A proline sits in a loop of the BON domain-containing protein from Caldilineaceae, its ring offering a small nonpolar surface between exposed backbone groups. A helical minibinder of 91 residues is modelled against this site. All structures and outcomes here are computed, and none has been tested at the bench.

Target: MNILPRKANYADAKIEAVAQQALATDPMIADPATFTISSRKGVIHIEGTVHRDEEQQRIETVVIAALQHMGLKYDRVANDLRVIHLAGTP

Starting binder: SEEEGLSEEERELRRLEAASGRSEEAKQTLMMFMASPDVKRALREIAREDRELGRRVRAARSVFELVEAMLRDKRFRRRFLRRLREVRRRR

A model of the two together, with the target as the first chain:
Amino acid sequence: MNILPRKANYADAKIEAVAQQALATDPMIADPATFTISSRKGVIHIEGTVHRDEEQQRIETVVIAALQHMGLKYDRVANDLRVIHLAGTP
Amino acid sequence: SEEEGLSEEERELRRLEAASGRSEEAKQTLMMFMASPDVKRALREIAREDRELGRRVRAARSVFELVEAMLRDKRFRRRFLRRLREVRRRR
Repeated sequence: MNILPRKANYADAKIEAVAQQALATDPMIADPATFTISSRKGVIHIEGTVHRDEEQQRIETVVIAALQHMGLKYDRVANDLRVIHLAGTP
Repeated sequence: SEEEGLSEEERELRRLEAASGRSEEAKQTLMMFMASPDVKRALREIAREDRELGRRVRAARSVFELVEAMLRDKRFRRRFLRRLREVRRRR
């Protein structure tokens, strides 16, 4: 018998696929392949580098909206994106 | 009406949107269309050139919201489809 009280029935692989596709379809995210998304027990880790604070927030927002649209249960998003501002280039 | 004025790209978009309500597979097909580099580039170029449409592109929280907005708004749809043709020609 494998009954766990913590709601371990998250579809982590599908969560990852839906989140990755959400970034791929978002027109404002030009290079989605540079981000790593993993889901373990419904905790979604997003890693990578962005160059503006609004990009960090948009990536999280896009992932959450896609999961809600698909009706996928998740626990939370661990937004581990690093923001590295590019100084004005010439 | 304007059925004669519909481009192949518009007919494609409408078919994909209509099908997306029927199955998860059809939703995936629409998502793959919207994920193409040409479509994303067309939307980014519009967002740089048109302040109001750019706000709408950035405000959409999902690809489905974007497609719905384009189907409801002929001006948005025509700008997108024209730009998509231009982007595809440049490849």

The proline is the target's Pro27, flanked by Thr25 at the end of a helix and Met28 in the loop. Each variant is built on the baseline, the best design so far, and compared with it.

Do R44W and A60Y together strengthen, weaken or preserve binding? The binder's Arg44, in helix 3, hydrogen-bonds to the target's Pro27 backbone and lies against Met28 and Ala30. Its loop residue Ala60 grazes the target's Arg58.

Prediction: They weaken it greatly, leaving no reliable pose. Losing the backbone bond could be responsible, but this variant cannot separate the two changes.

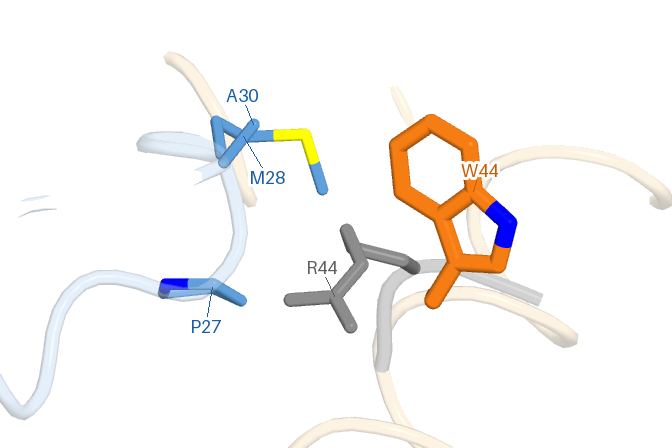
R44W beside the target's Pro27, Met28 and Ala30, with the old side chain gray, the new one orange and target residues blue. Here and below, any dashes link polar atoms that lie close in one sampled model; the text follows the consensus of the predictions, so the two can differ.

Would passing over R61S mean missing a better binder? Arg61, in a binder loop, only brushes the target's Ala65.

Prediction: No, it binds about the same. Serine makes glancing contact with the target's Thr61, Val62 and Ala65, suggesting a peripheral position. The baseline stays.

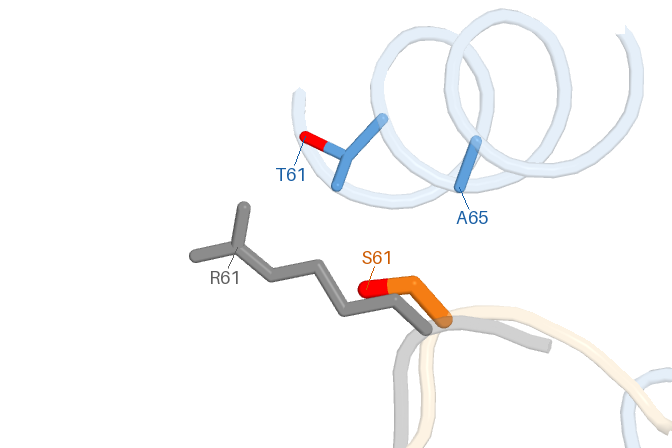
R61S with the target's Thr61 and Ala65.

What is the net effect of M34A? Met34, in the binder's helix 2, just reaches the target's Thr25.

Prediction: A gain in binding, and M34A enters the baseline. Alanine rests against Thr25 more fully than methionine does, probably because its small side chain lets the helix sit closer.

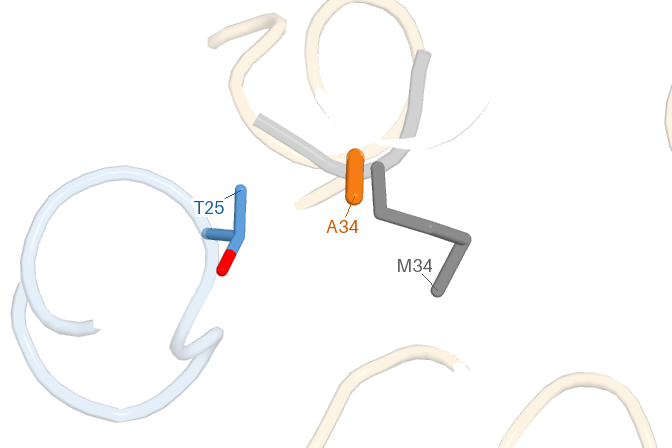
M34A with the target's Thr25.

Does A60I strengthen, weaken or preserve binding? The binder's Ala60 has only its light touch on the target's Arg58.

Prediction: It preserves it, and the baseline is unchanged. Ile60 hydrogen-bonds through backbone to that arginine. However, the binder's Arg61 now brings a like charge near it, and Arg44 loses some contact with the target's Pro27. These effects may cancel.

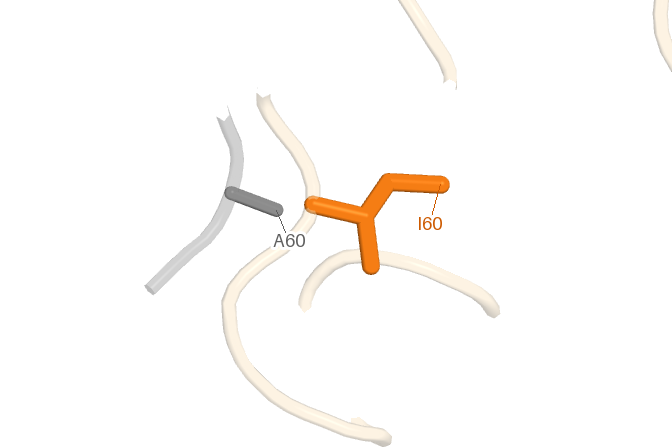
A60I, with no target residue close enough to draw.

Would skipping R44Q cost us a better binder? The binder's Arg44 bonds to the target's Pro27 backbone and touches Pro27, Met28 and Ala30.

Prediction: No, binding declines sharply, and no convincing complex emerges. Glutamine can donate hydrogen bonds, but it is shorter and neutral, and may not reach the same carbonyl.

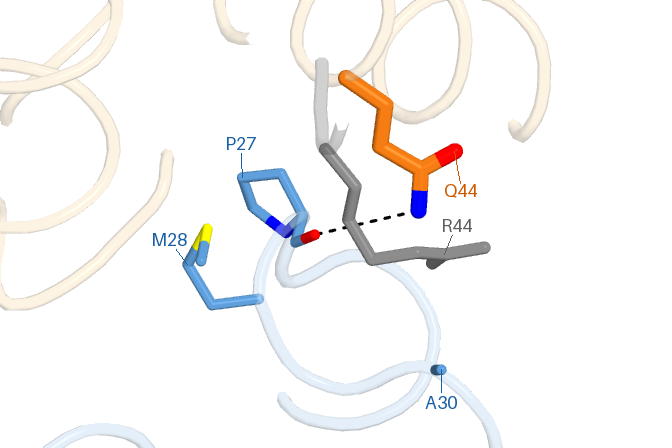
R44Q with the target's Pro27, Met28 and Ala30.

Where does R58Y leave binding overall? The binder's own Arg58, in helix 4, leans on the target's Met28 and has a backbone hydrogen bond with the target's Arg58.

Prediction: A large net loss, with the binder's placement uncertain. A rigid ring may fit poorly where a flexible, charged chain lies along Met28.

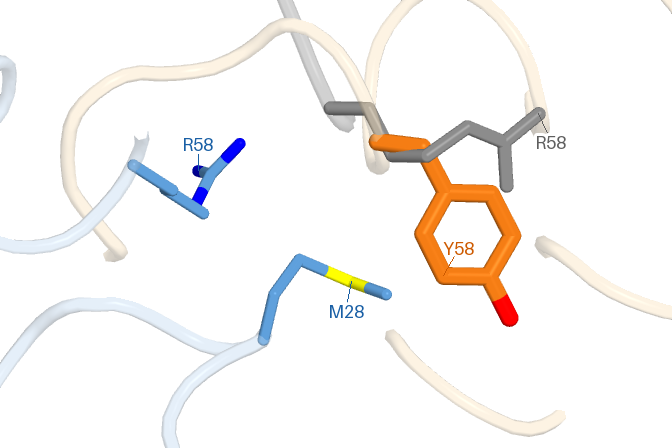
R58Y laid onto the earlier pose, with the target's Met28 and Arg58.

Is binding stronger, weaker or unchanged with A34R? The binder's Ala34 sits against the target's Thr25.

Prediction: Much weaker, with no dependable pose. Arginine restores length and adds charge where there seems to be little room.

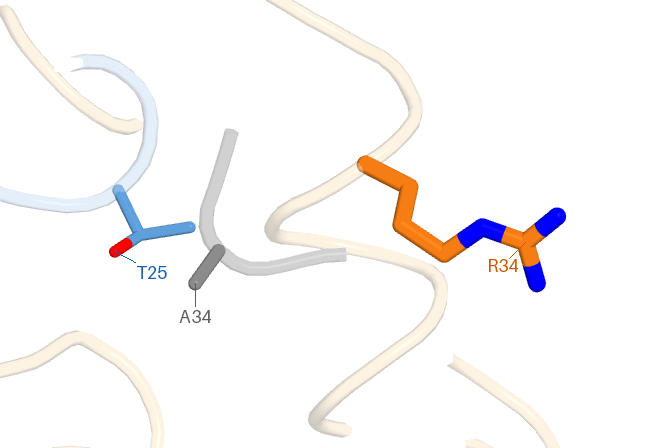
A34R laid onto the earlier pose, with the target's Thr25.

Would leaving out V57A mean overlooking a better binder? Val57, in the binder's helix 4, presses against the target's Pro27.

Prediction: No, binding falls steeply, and the binder finds no settled position. Removing two methyl groups probably opens a gap beside the proline ring.

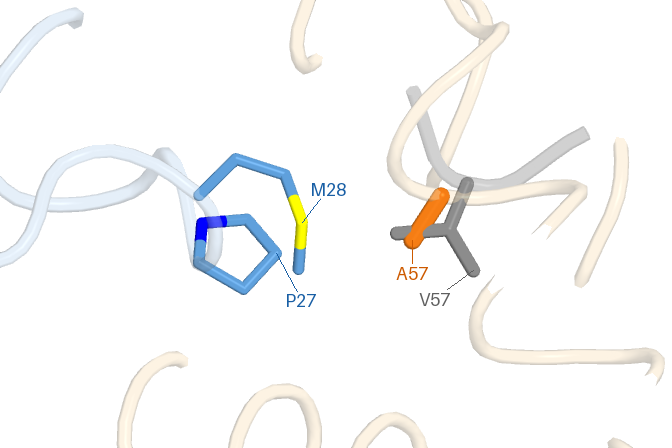
V57A with the target's Pro27 and Met28.

What do A35G and F64L add up to? The binder's Ala35, in helix 2, skims the target's Ala24 and Thr25, while Phe64, in helix 5, meets the target's His69.

Prediction: A heavy loss of binding, without a trustworthy pose. Glycine can loosen a helix and leucine lacks an aromatic face, so either change could contribute.

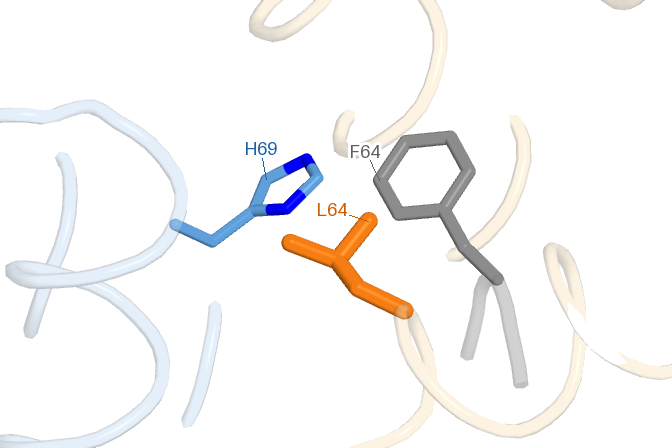
F64L with the target's His69.

Do A34Q and A60E raise, lower or maintain binding? The binder's Ala34 contacts the target's Thr25, and Ala60 lightly touches the target's Arg58.

Prediction: They lower it drastically, and the complex is unresolved. Crowding at position 34 would fit the arginine result, though the glutamate's share is unknown.

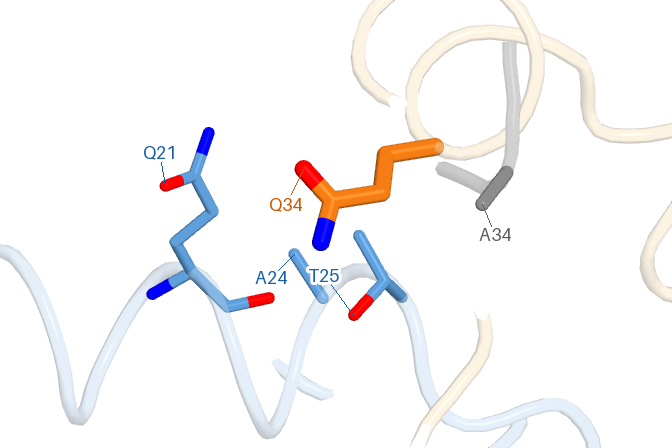
A34Q laid onto the earlier pose, with the target's Gln21, Ala24 and Thr25.

Would setting aside S7A with M31T forfeit a better binder? The binder's Ser7, in helix 1, has no lasting target contact, and Met31, in helix 2, lies against the target's Gln21.

Prediction: Yes, this variant binds better, and both changes join the baseline. Ala7 still makes no steady contact, Thr31 keeps the Gln21 contact, and the binder's Phe64 leaves the target's His69. The contacts do not explain the gain, and neither change can be credited alone.

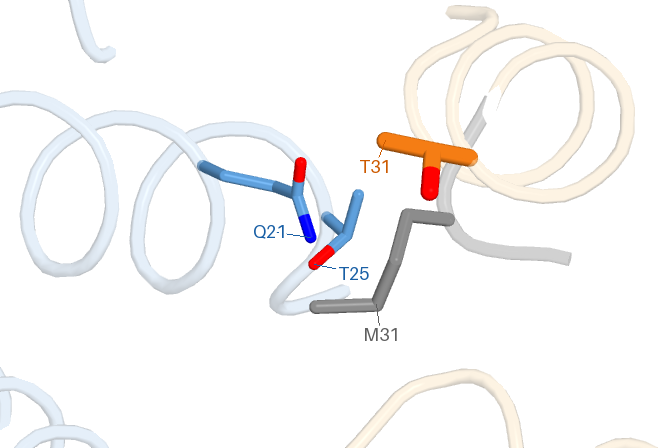
M31T with the target's Gln21 and Thr25.

What is the net effect of R48Y? Arg48, in the binder's helix 3, makes no consistent contact with the target.

Prediction: A gain in binding, so Tyr48 is carried forward. It nestles against the target's Met28 and Arg52 and hydrogen-bonds to the latter. A neutral ring with a hydroxyl plausibly suits this nonpolar and positive patch better than another positive charge.

Nearby, the binder's Ala47 meets Met28, its Lys40 settles against Ala24, and its Arg58 forms a salt bridge with the target's Glu54. The binder's Ala35 and Arg44 give up packing against Ala24 and Pro27, respectively.

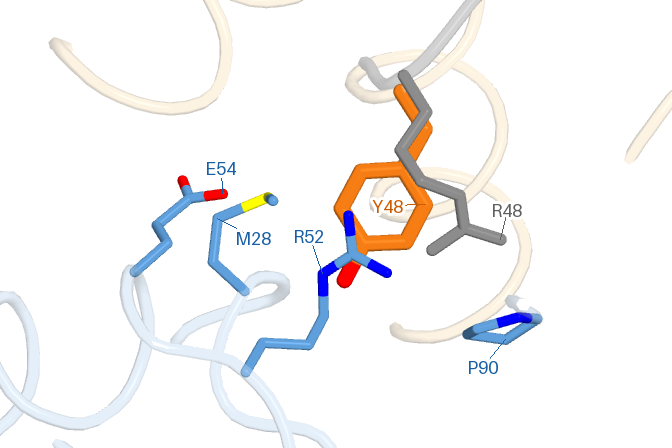
R48Y, with the old binder laid onto the new pose, beside the target's Met28, Arg52 and Glu54.

Does R44W alone strengthen, weaken or preserve binding? The binder's Arg44 still bonds to the target's Pro27 backbone and lies across Met28 and Ala30.

Prediction: It weakens it greatly. Tryptophan touches the target's Met28, Ala30 and Arg52, but the Pro27 bond is gone. The binder's Lys40 and Leu43 slip off the proline, and Tyr48 switches its hydrogen bond from Arg52 to Glu54. Extra bulk apparently cannot replace arginine's hold on the loop.

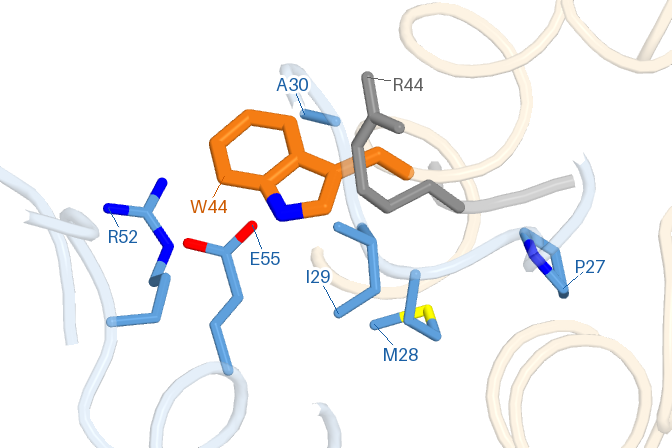
R44W with the target's Pro27 through Ala30, Arg52 and Glu55.

Would dropping A34D mean missing a better binder? The binder's Ala34 remains against the target's Thr25.

Prediction: No, binding is far poorer, and no clear pose forms. Even a short charged side chain seems unwelcome, perhaps because a carboxylate must shed water to fit here.

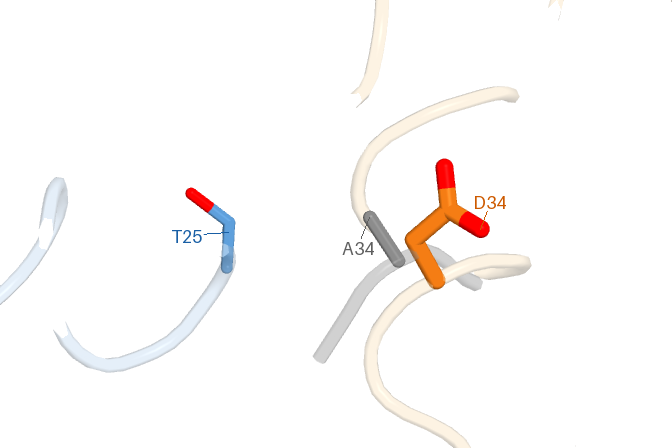
A34D laid onto the earlier pose, with the target's Thr25.

On balance, what does L66E do to binding? Leu66, in the binder's helix 5, makes faint contact with the target's Pro27.

Prediction: A net loss. Glutamate holds no steady target contact, and the binder's Val57 also loses Pro27, although Ala35, Lys40 and Arg44 pick up contacts. The charge probably disturbs the nonpolar cluster around the proline.

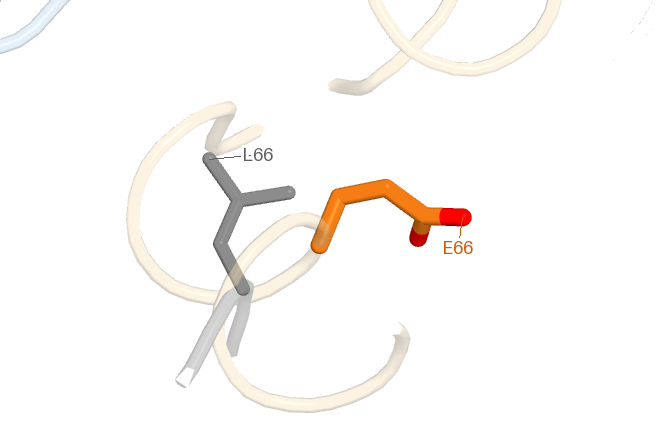
L66E, with the old binder laid onto the new pose and no target residue close enough to draw.

Does R44T improve, reduce or preserve binding? The binder's Arg44 spans the target's Met28 and Ala30 and bonds to the Pro27 backbone.

Prediction: It reduces it. Threonine keeps only the Met28 contact. The binder's Lys40 shifts from Pro27 toward Leu23 and Ala30, Val63 gains a backbone bond with Thr25, and Tyr48 loses its bond to Arg52. Like glutamine and tryptophan, threonine seems unable to reproduce arginine's reach to the backbone.

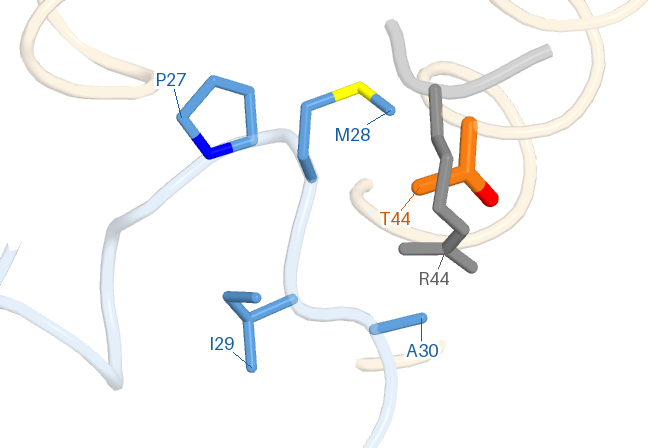
R44T with the target's Pro27, Met28, Ile29 and Ala30.

The best design carries S7A, M31T, M34A and R48Y. It is predicted to bind far better than the start, with a confidently modelled interface.

Final binder: SEEEGLAEEERELRRLEAASGRSEEAKQTLTMFAASPDVKRALREIAYEDRELGRRVRAARSVFELVEAMLRDKRFRRRFLRRLREVRRRR

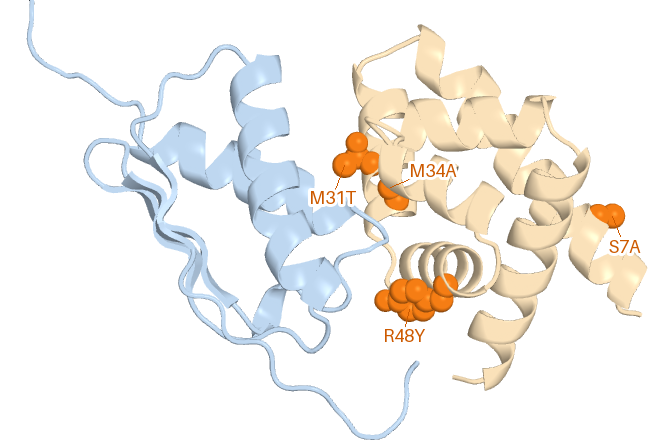
The final complex, with the target pale blue, the binder pale orange and the changed side chains as orange spheres.

For this target, the predictions favor a nonpolar cradle for Pro27, made by the binder's Leu43 and Val57 with Leu66 nearby. They also favor long, positive hydrogen-bond donors along the target's backbone: Lys40 for Ala24 and Ile29, and Arg44 for Pro27. The target's Met28 is best covered by the binder's Arg44, Ala47, Tyr48 and Arg58, with Tyr48 also bonding to the target's Arg52 and Arg58 pairing with its Glu54. Opposite the target's Thr25, a small nonpolar Ala34 fares best.

Binder positions 60 and 61 each tolerate the one change tried alone there. The predictions argue against bulk or charge at 34, replacing arginine at 44, tyrosine at 58, trimming Val57, and a negative charge at 66.